An arginine on a loop of N5-carboxyaminoimidazole ribonucleotide mutase marks this site, offering a small helical binder both a positive charge and a long side chain to lean against. Every structure and binding outcome here is predicted by computation, not measured.

Target: MKVHIIMGSKSDKHVADKAIEILEKFGVDYKVDVASAHRTPDKVREIVTNSDADVFIGIAGLSASLPGAIASYTHKPVIGVPVSGKLNLDAILSIVQMPPGIPVAAVGLDRGDNAALLAVEILALNSKDLLRKLEEYREEMRKEVGNV

Starting binder: NEMREYFIEEAEEQLGILKKIDDPKIKALYDELYAVYEEVKAKGDNITKEEIDEAKIKLSEISMKYYQWYLAQ

Predicted structure:
Amino acid sequence: MKVHIIMGSKSDKHVADKAIEILEKFGVDYKVDVASAHRTPDKVREIVTNSDADVFIGIAGLSASLPGAIASYTHKPVIGVPVSGKLNLDAILSIVQMPPGIPVAAVGLDRGDNAALLAVEILALNSKDLLRKLEEYREEMRKEVGNV
Amino acid sequence: NEMREYFIEEAEEQLGILKKIDDPKIKALYDELYAVYEEVKAKGDNITKEEIDEAKIKLSEISMKYYQWYLAQ
């Protein structure tokens, strides 16, 4: 697969679905797994170390350590998606406050769609087909915002 | 109630892991989680969204303490 989505709980599925919709629109191969950094740290390690993905997306609801845990087991790009809830600022900070040498990119609360778009942008660095599809996607967005 | 079913599955997964560990701090976490789990099961399909959300937060808090113990090993 090209993109590996890991969500900390099935209760975050609605955010993962936004990412999946985008990846399918672009024809990008993906896999989805459920693993909590807090409940099942060994499962996260096993999933990540056995993955052949080029980009990871970690959806972090109540298991806010998940994107950081993924990043500790791979040198591939990791994109964190904070999930809205009681402590929204803490969810965002848990993703971006990584020690030197272990970067994690983040998108806005619940923006699984933007996480997938960023993953496609990374893949498009070496894919003219994906770059063309991104240009078309941007044109569709312009037309939807047009004055007519 | 899909969220109740997800909580039960996730709590059972955590309880199974905690039960295997012979450490007083972990046994205390097991007992705390088991109490929340039994309460959610006892309420059945009549459980409110607020009650499920509270149970999920408690599972998250207990799991974070387990993760901190796990990292310290």
């Amino acid at each position: 697969m090209k993109v590996h989505i890991i969500m900390g709980s099935k209760s975050d599925k609605h955010v993962a679905d936004k990412a999946i919709e985008i990846l399918e629109k672009f024809g990008v191969d993906y896999k989805v797994d459920v693993a909590s950094a807090h409940r099942t740290p060994d499962k996260v390690r096993e999933i990540v170390t056995n993955s052949d993905a080029d980009v990871f997306i970690g959806i972090a609801g109540l298991s806010a350590s998940l994107p950081g845990a993924i990043a500790s087991y791979t040198h591939k790009p990791v994109i964190g998606v904070p999930v809205s809830g009681k402590l929204n600022l803490d969810a965002i900070l848990s993703i971006v406050q990584m020690p030197p040498g272990i970067p994690v990119a983040a998108v806005g609360l619940d923006r699984g769609d933007n996480a997938a778009l960023l993953a496609v942008e990374i893949l498009a660095l070496n894919s003219k087909d994906l770059l063309r599809k991104l240009e078309e996607y941007r044109e569709e967005m312009r037309k939807e915002v047009g004055n007519v | 109630n899909e969220m109740r079913e997800y909580f039960i599955e996730e709590a059972e997964e955590q309880l199974g892991i905690l039960k295997k560990i012979d450490d007083p701090k972990i046994k205390a976490l097991y007992d705390e989680l088991y109490a929340v789990y039994e309460e959610v099961k006892a309420k059945g399909d009549n459980i409110t969204k607020e009650e499920i959300d509270e149970a999920k937060i408690k599972l998250s808090e207990i799991s974070m303490k387990y993760y901190q113990w796990y990292l310290a090993q």

That arginine is Arg39. Binder helix 1 faces it and the target's Ser9, Lys10 and Ser11, while helix 3 runs past the target's Lys86, Leu62, His38 and Pro41. Each design is compared with the baseline, the best binder so far.

## Design 1

Problem: What do Y6F+E10D do in helix 1?

Solution: They are predicted to improve binding and enter the baseline. Phe6 keeps the tyrosine's contact with target Lys10 and adds Ser11. The shorter Asp10 gives up a hydrogen bond to Lys10's backbone but still bonds to target Ser9 and pairs with Arg39. Neither edit can be credited alone.

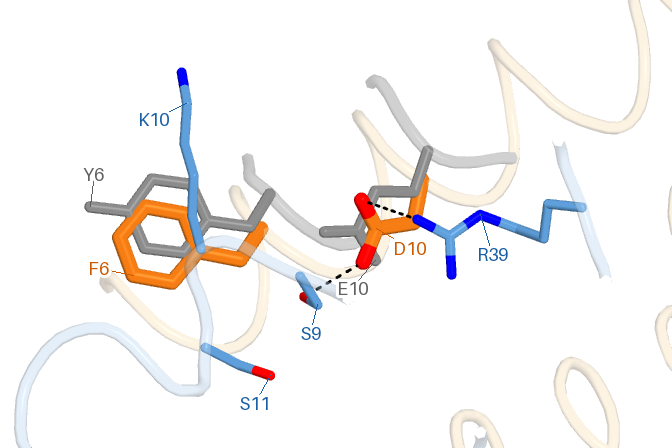
Y6F+E10D beside target Ser9, Lys10, Ser11 and Arg39, with old side chains gray, new ones orange and target residues blue. The close-ups each come from a single predicted structure, whose polar contacts are dashed; only those that persist from model to model count as bonds in the text.

## Design 2

Problem: How does helix 1 respond to M3F+E13P?

Solution: Computed binding goes down sharply, leaving no reliable pose. In the baseline, Met3 touches target Ser11 and Glu13 forms a salt bridge with Arg39. Proline removes that charge and probably distorts the helix too.

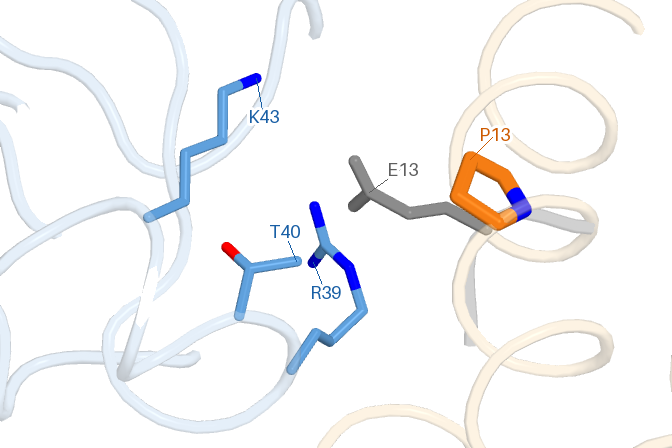
E13P overlaid on the baseline pose, near target Arg39 and Thr40.

## Design 3

Problem: What follows from D10S+K56R+L59M, spanning helices 1 and 3?

Solution: The predicted effect is strongly negative, and the binder's placement becomes uncertain. Baseline Asp10 and Leu59 both meet target Arg39, while Lys56 only grazes the target. Serine cannot replace the aspartate's salt bridge, a plausible cause beside two milder edits.

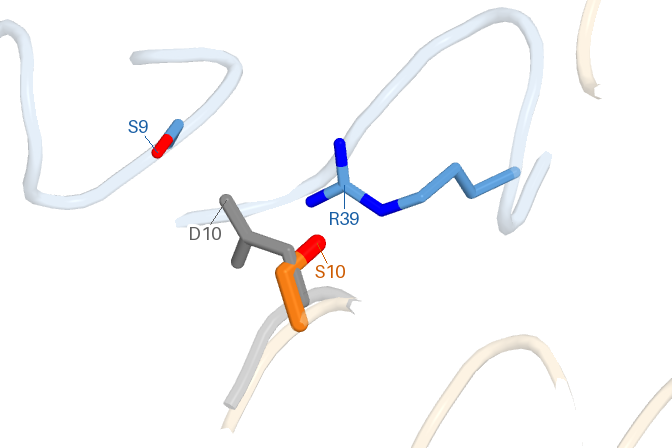
D10S on the baseline pose, with target Ser9 and Arg39.

## Design 4

Problem: How does E9Q+E13H+M64S fare?

Solution: It is far less likely to bind, by the model. The edits remove the acids paired with target Lys10 and Arg39 and shrink the methionine lying against His38. No trustworthy complex emerges to show which loss matters most.

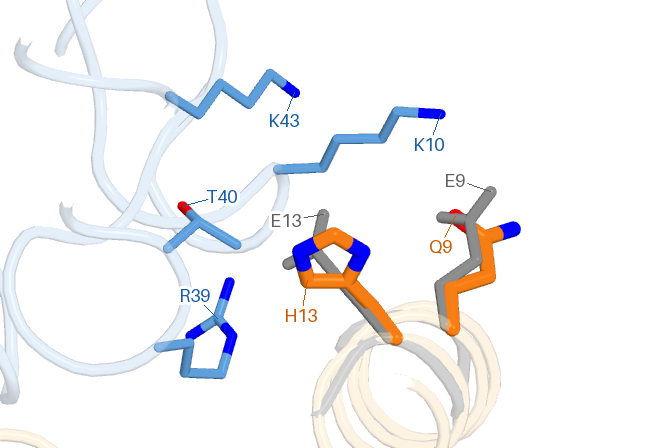
E9Q+E13H superimposed on the baseline, near target Lys10, Arg39 and Thr40.

## Design 5

Problem: What happens when E13K+K56L+Y70D rearranges the charges?

Solution: Computed binding falls steeply, with no dependable pose. Lys13 would put a positive charge by target Arg39, and Asp70 an acid by target Asp42, the tyrosine's hydrogen-bond partner. Repulsion at either spot could explain it.

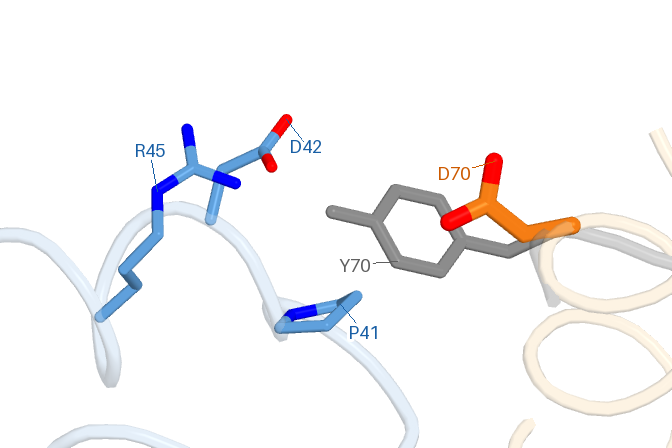
Y70D on the baseline pose, beside target Pro41, Asp42 and Arg45.

## Design 6

Problem: What is the effect of Q14D+Y70F?

Solution: The pair is predicted to impair binding severely. Baseline Gln14 rests on target Arg39, and Tyr70 hydrogen-bonds to Asp42 through a hydroxyl that phenylalanine lacks. Aspartate also tends to destabilize helices, but without a credible pose either explanation is tentative.

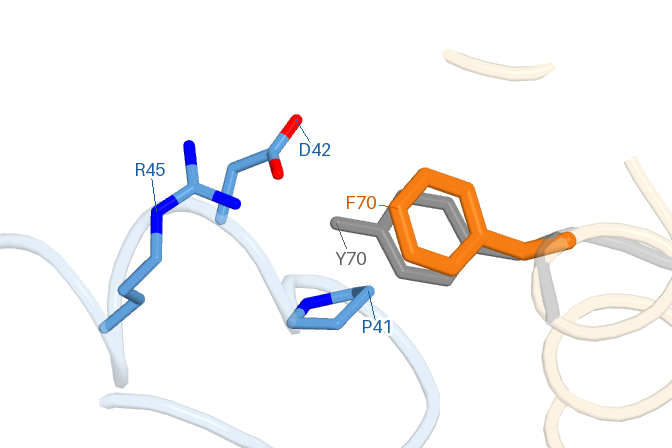
Y70F overlaid on the baseline, with target Pro41, Asp42 and Arg45.

## Design 7

Problem: How do I57L+S60T play out in helix 3?

Solution: The predicted effect is large and negative, with no settled placement. Baseline Ile57 brushes target Leu62 and Lys86, and Ser60 sits against Leu62. Threonine's branch might crowd that spot, though the contacts do not really explain so large a drop.

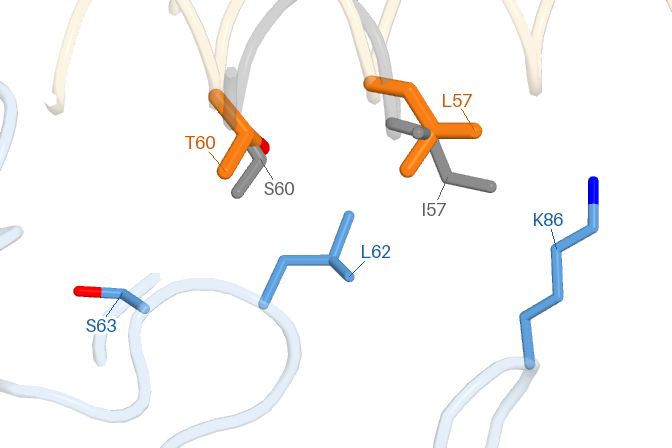
I57L+S60T near target Leu62, Ser63 and Lys86.

## Design 8

Problem: What do E54D+S60E do in the same helix?

Solution: Computed binding goes up, and both edits are kept. Asp54 forms a salt bridge with target Lys86, where Glu54 has no consistent contact. Glu60 still lies against target Leu62 and now hydrogen-bonds to target His38 and Ser63, presumably thanks to its longer reach. Either gain may contribute.

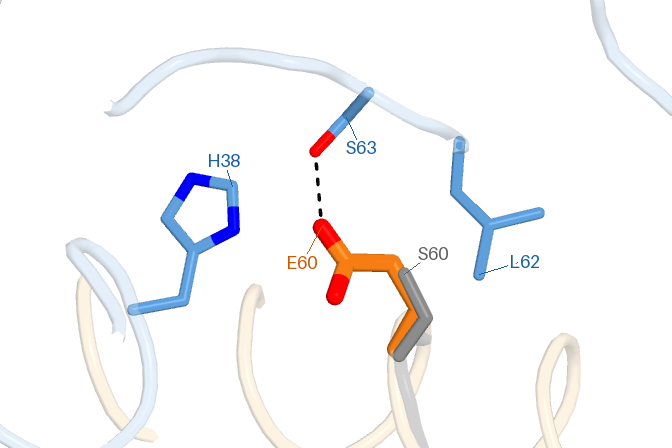
S60E with target His38, Leu62 and Ser63.

## Design 9

Problem: Where does D53S+E60Q+S63T take the binder?

Solution: It becomes much less likely to bind, by the model, and cannot be placed reliably. In the baseline, Asp53 touches target Lys86, while the binder's Glu60 and Ser63 meet His38. Neutralizing the acids may weaken attraction, and glutamine may not reproduce Glu60's hydrogen bonds.

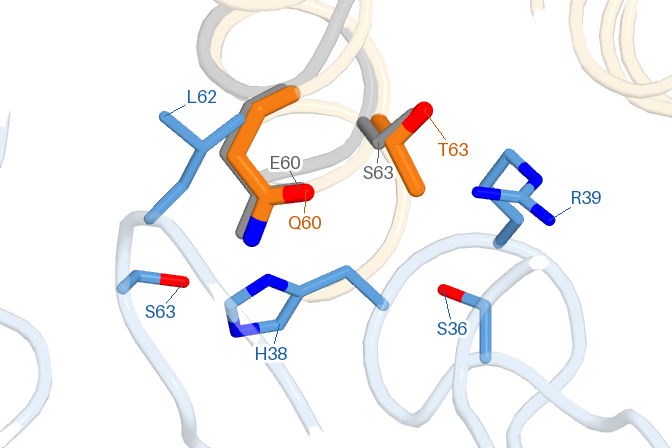
E60Q+S63T on the baseline pose, near target His38, Arg39, Leu62 and Ser63.

## Design 10

Problem: What comes of K56E+I57N in helix 3?

Solution: These edits are predicted to impair binding. Position 56 stays marginal, but Asn57 loses the isoleucine's packing against target Lys86, and Glu60 loses its hydrogen bond to target Ser63. A new contact between the binder's own Ser63 and target Arg39 apparently fails to compensate.

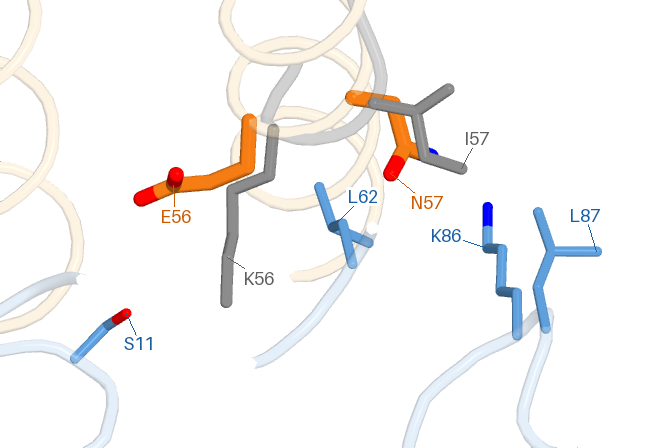
K56E+I57N beside target Ser11, Leu62 and Lys86.

## Design 11

Problem: How does F6D+E50Q+Y66E compare with the baseline?

Solution: Computed binding drops heavily, and no convincing complex forms. Glu50 and Tyr66 hardly reach the target, whereas Phe6 covers target Lys10 and Ser11. Losing that ring is the likeliest cause, though it is not isolated.

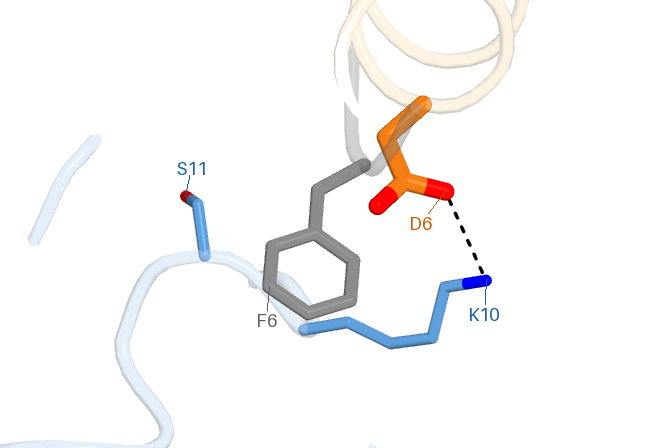
F6D next to target Lys10 and Ser11.

## Design 12

Problem: What difference does E9R+Y67F make?

Solution: The predicted effect is negative. Arg9 replaces a salt bridge to target Lys10 with a nearby like charge, and binder Asp53 slips off Lys86. Phe67 preserves the packing against target His38 and Pro41, so suspicion falls on the charge reversal.

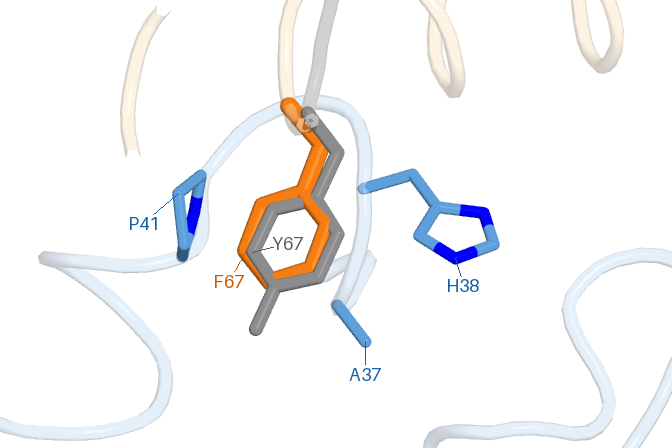
Y67F beside target Ala37, His38 and Pro41.

## Design 13

Problem: What does the model make of M3E+D10Q+S63N?

Solution: The binder is far less likely to bind, and its pose is unresolved. Gln10 lacks the charge that pairs Asp10 with target Arg39, echoing design 3. The other edits alter side chains touching target Ser11 and His38, and may share responsibility.

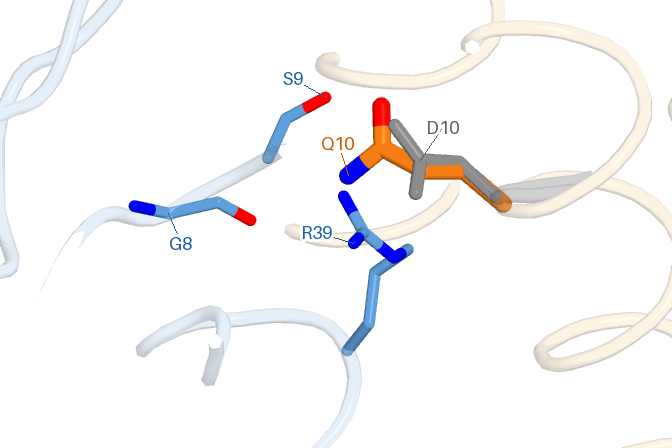
D10Q superimposed on the baseline, near target Ser9 and Arg39.

## Design 14

Problem: How does helix 1 take F6E+I17Y?

Solution: The pair is predicted to impair binding greatly, leaving no firm pose. Ile17 only skims target Arg39 and Thr40, and tyrosine may fit poorly there. Glu6 could in principle pair with target Lys10, but the ring's packing seems more useful.

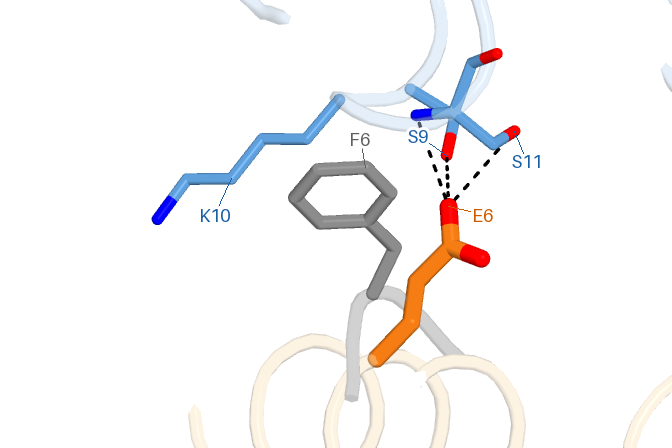
F6E with target Ser9, Lys10 and Ser11.

## Design 15

Problem: What results from F6Y+Q14L+M64R?

Solution: The predicted effect is positive, and this becomes the baseline. Each position keeps its target partners: Tyr6 has Lys10 and Ser11, Leu14 has Arg39, and Arg64 has His38, which binder Ser63 no longer touches. Leucine may better suit the helix and Arg39's hydrocarbon stem, but the contacts leave the gain unexplained.

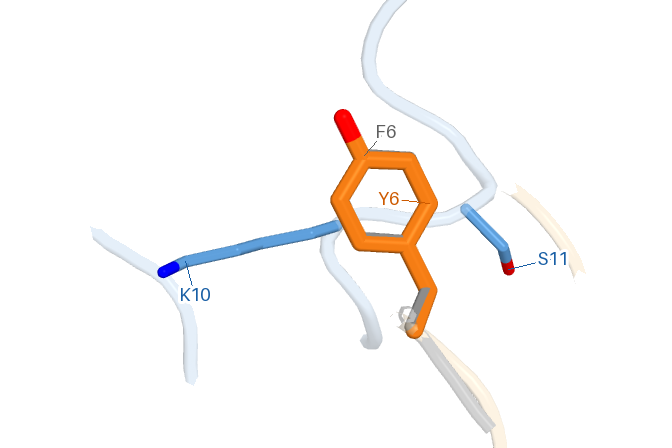
F6Y against target Lys10 and Ser11.

## Design 16

Problem: What happens when Y6W+D10E+D54E enlarges side chains without changing charge?

Solution: Computed binding goes far down, with no reliable placement. Longer acids may shift the salt bridges to target Arg39 and Lys86. Yet the starting binder accommodates both glutamates, which points tentatively to tryptophan's bulk beside target Lys10 and Ser11.

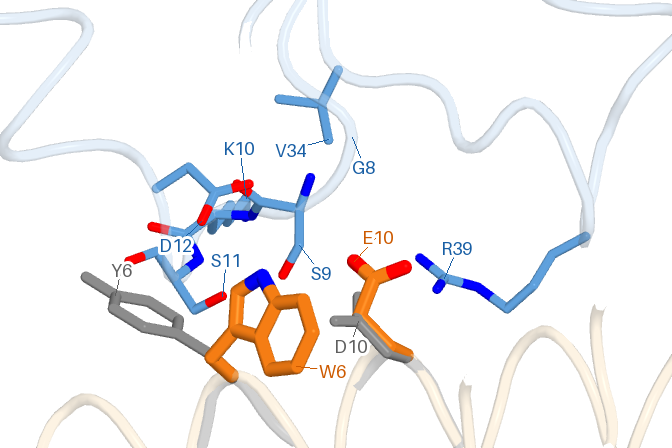
Y6W+D10E on the baseline pose, near target Ser9, Lys10, Ser11 and Arg39.

## Design 17

Problem: How does Y6R+I17E+L59H turn out?

Solution: It is much less likely to bind, by the model, which finds no clear pose. Ile17 and Leu59 make only glancing contact with target Arg39. Arg6 trades ring packing for a positive charge near target Lys10, probably the greater liability.

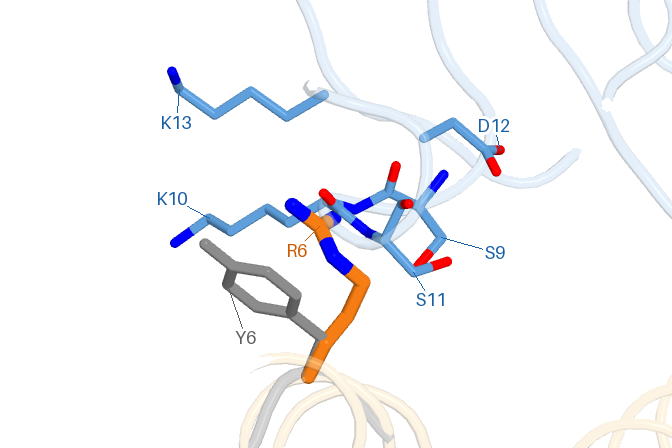
Y6R overlaid on the baseline, with target Lys10, Ser11 and Lys13.

## Design 18

Problem: What do M3K+Y70K do near the binder's ends?

Solution: They are predicted to impair binding. Lys3 loses the methionine's contact with target Ser11, and Glu60's hydrogen bond to target Ser63 disappears. Lys70 still touches target Pro41 and swaps a hydrogen bond with Asp42 for a salt bridge, seemingly too little to offset the losses.

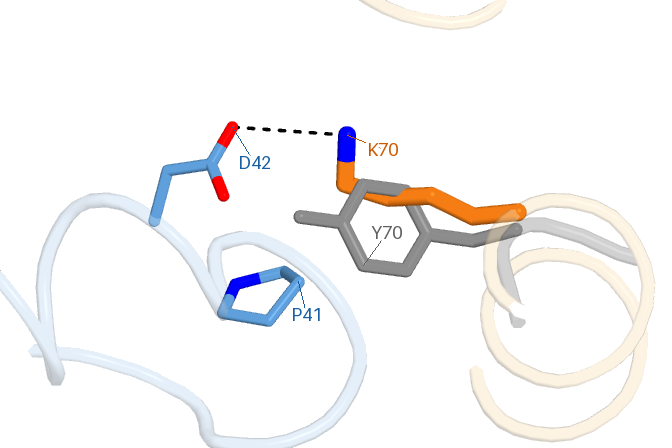
Y70K beside target Pro41 and Asp42.

## What the target wants

Design 15 is the best overall, with predicted binding far above the start and a confidently modelled interface. It carries E10D+Q14L+E54D+S60E+M64R, position 6 having returned to tyrosine.

Final binder: NEMREYFIEDAEELLGILKKIDDPKIKALYDELYAVYEEVKAKGDNITKEEIDDAKIKLEEISRKYYQWYLAQ

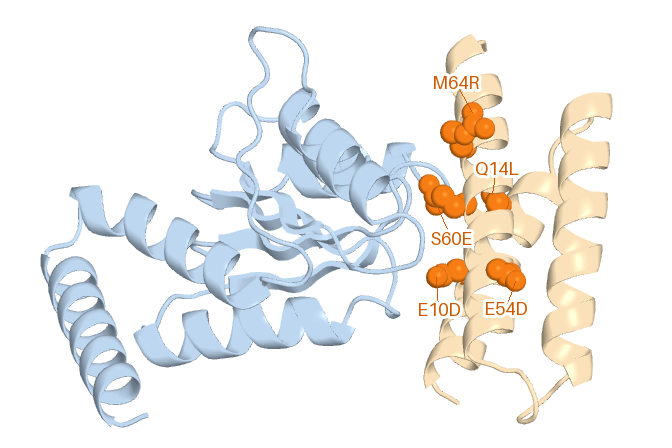
The final complex, with the target pale blue, the binder pale orange and side chains that differ from the start as orange spheres.

On helix 1, the predictions favor acids facing the target's positive charges: Glu9 for Lys10, and Asp10 and Glu13 for Arg39. Packing accompanies them, with phenylalanine or tyrosine at position 6 over target Lys10 and Ser11, Met3 against Ser11, and Leu14 along Arg39.

On helix 3, they favor Asp53, Asp54 and a nonpolar Ile57 around target Lys86, and Glu60 reaching target His38 and Ser63. A long side chain at 64 and aromatic rings at 67 and 70 cover target His38, Pro41 and Asp42.

The predictions disfavor designs that neutralize or reverse the interface acids, put proline in helix 1, or place a charge or tryptophan at position 6. Since every design combines edits, these preferences are inferences, and even conservative edits can accompany a large loss in computed binding.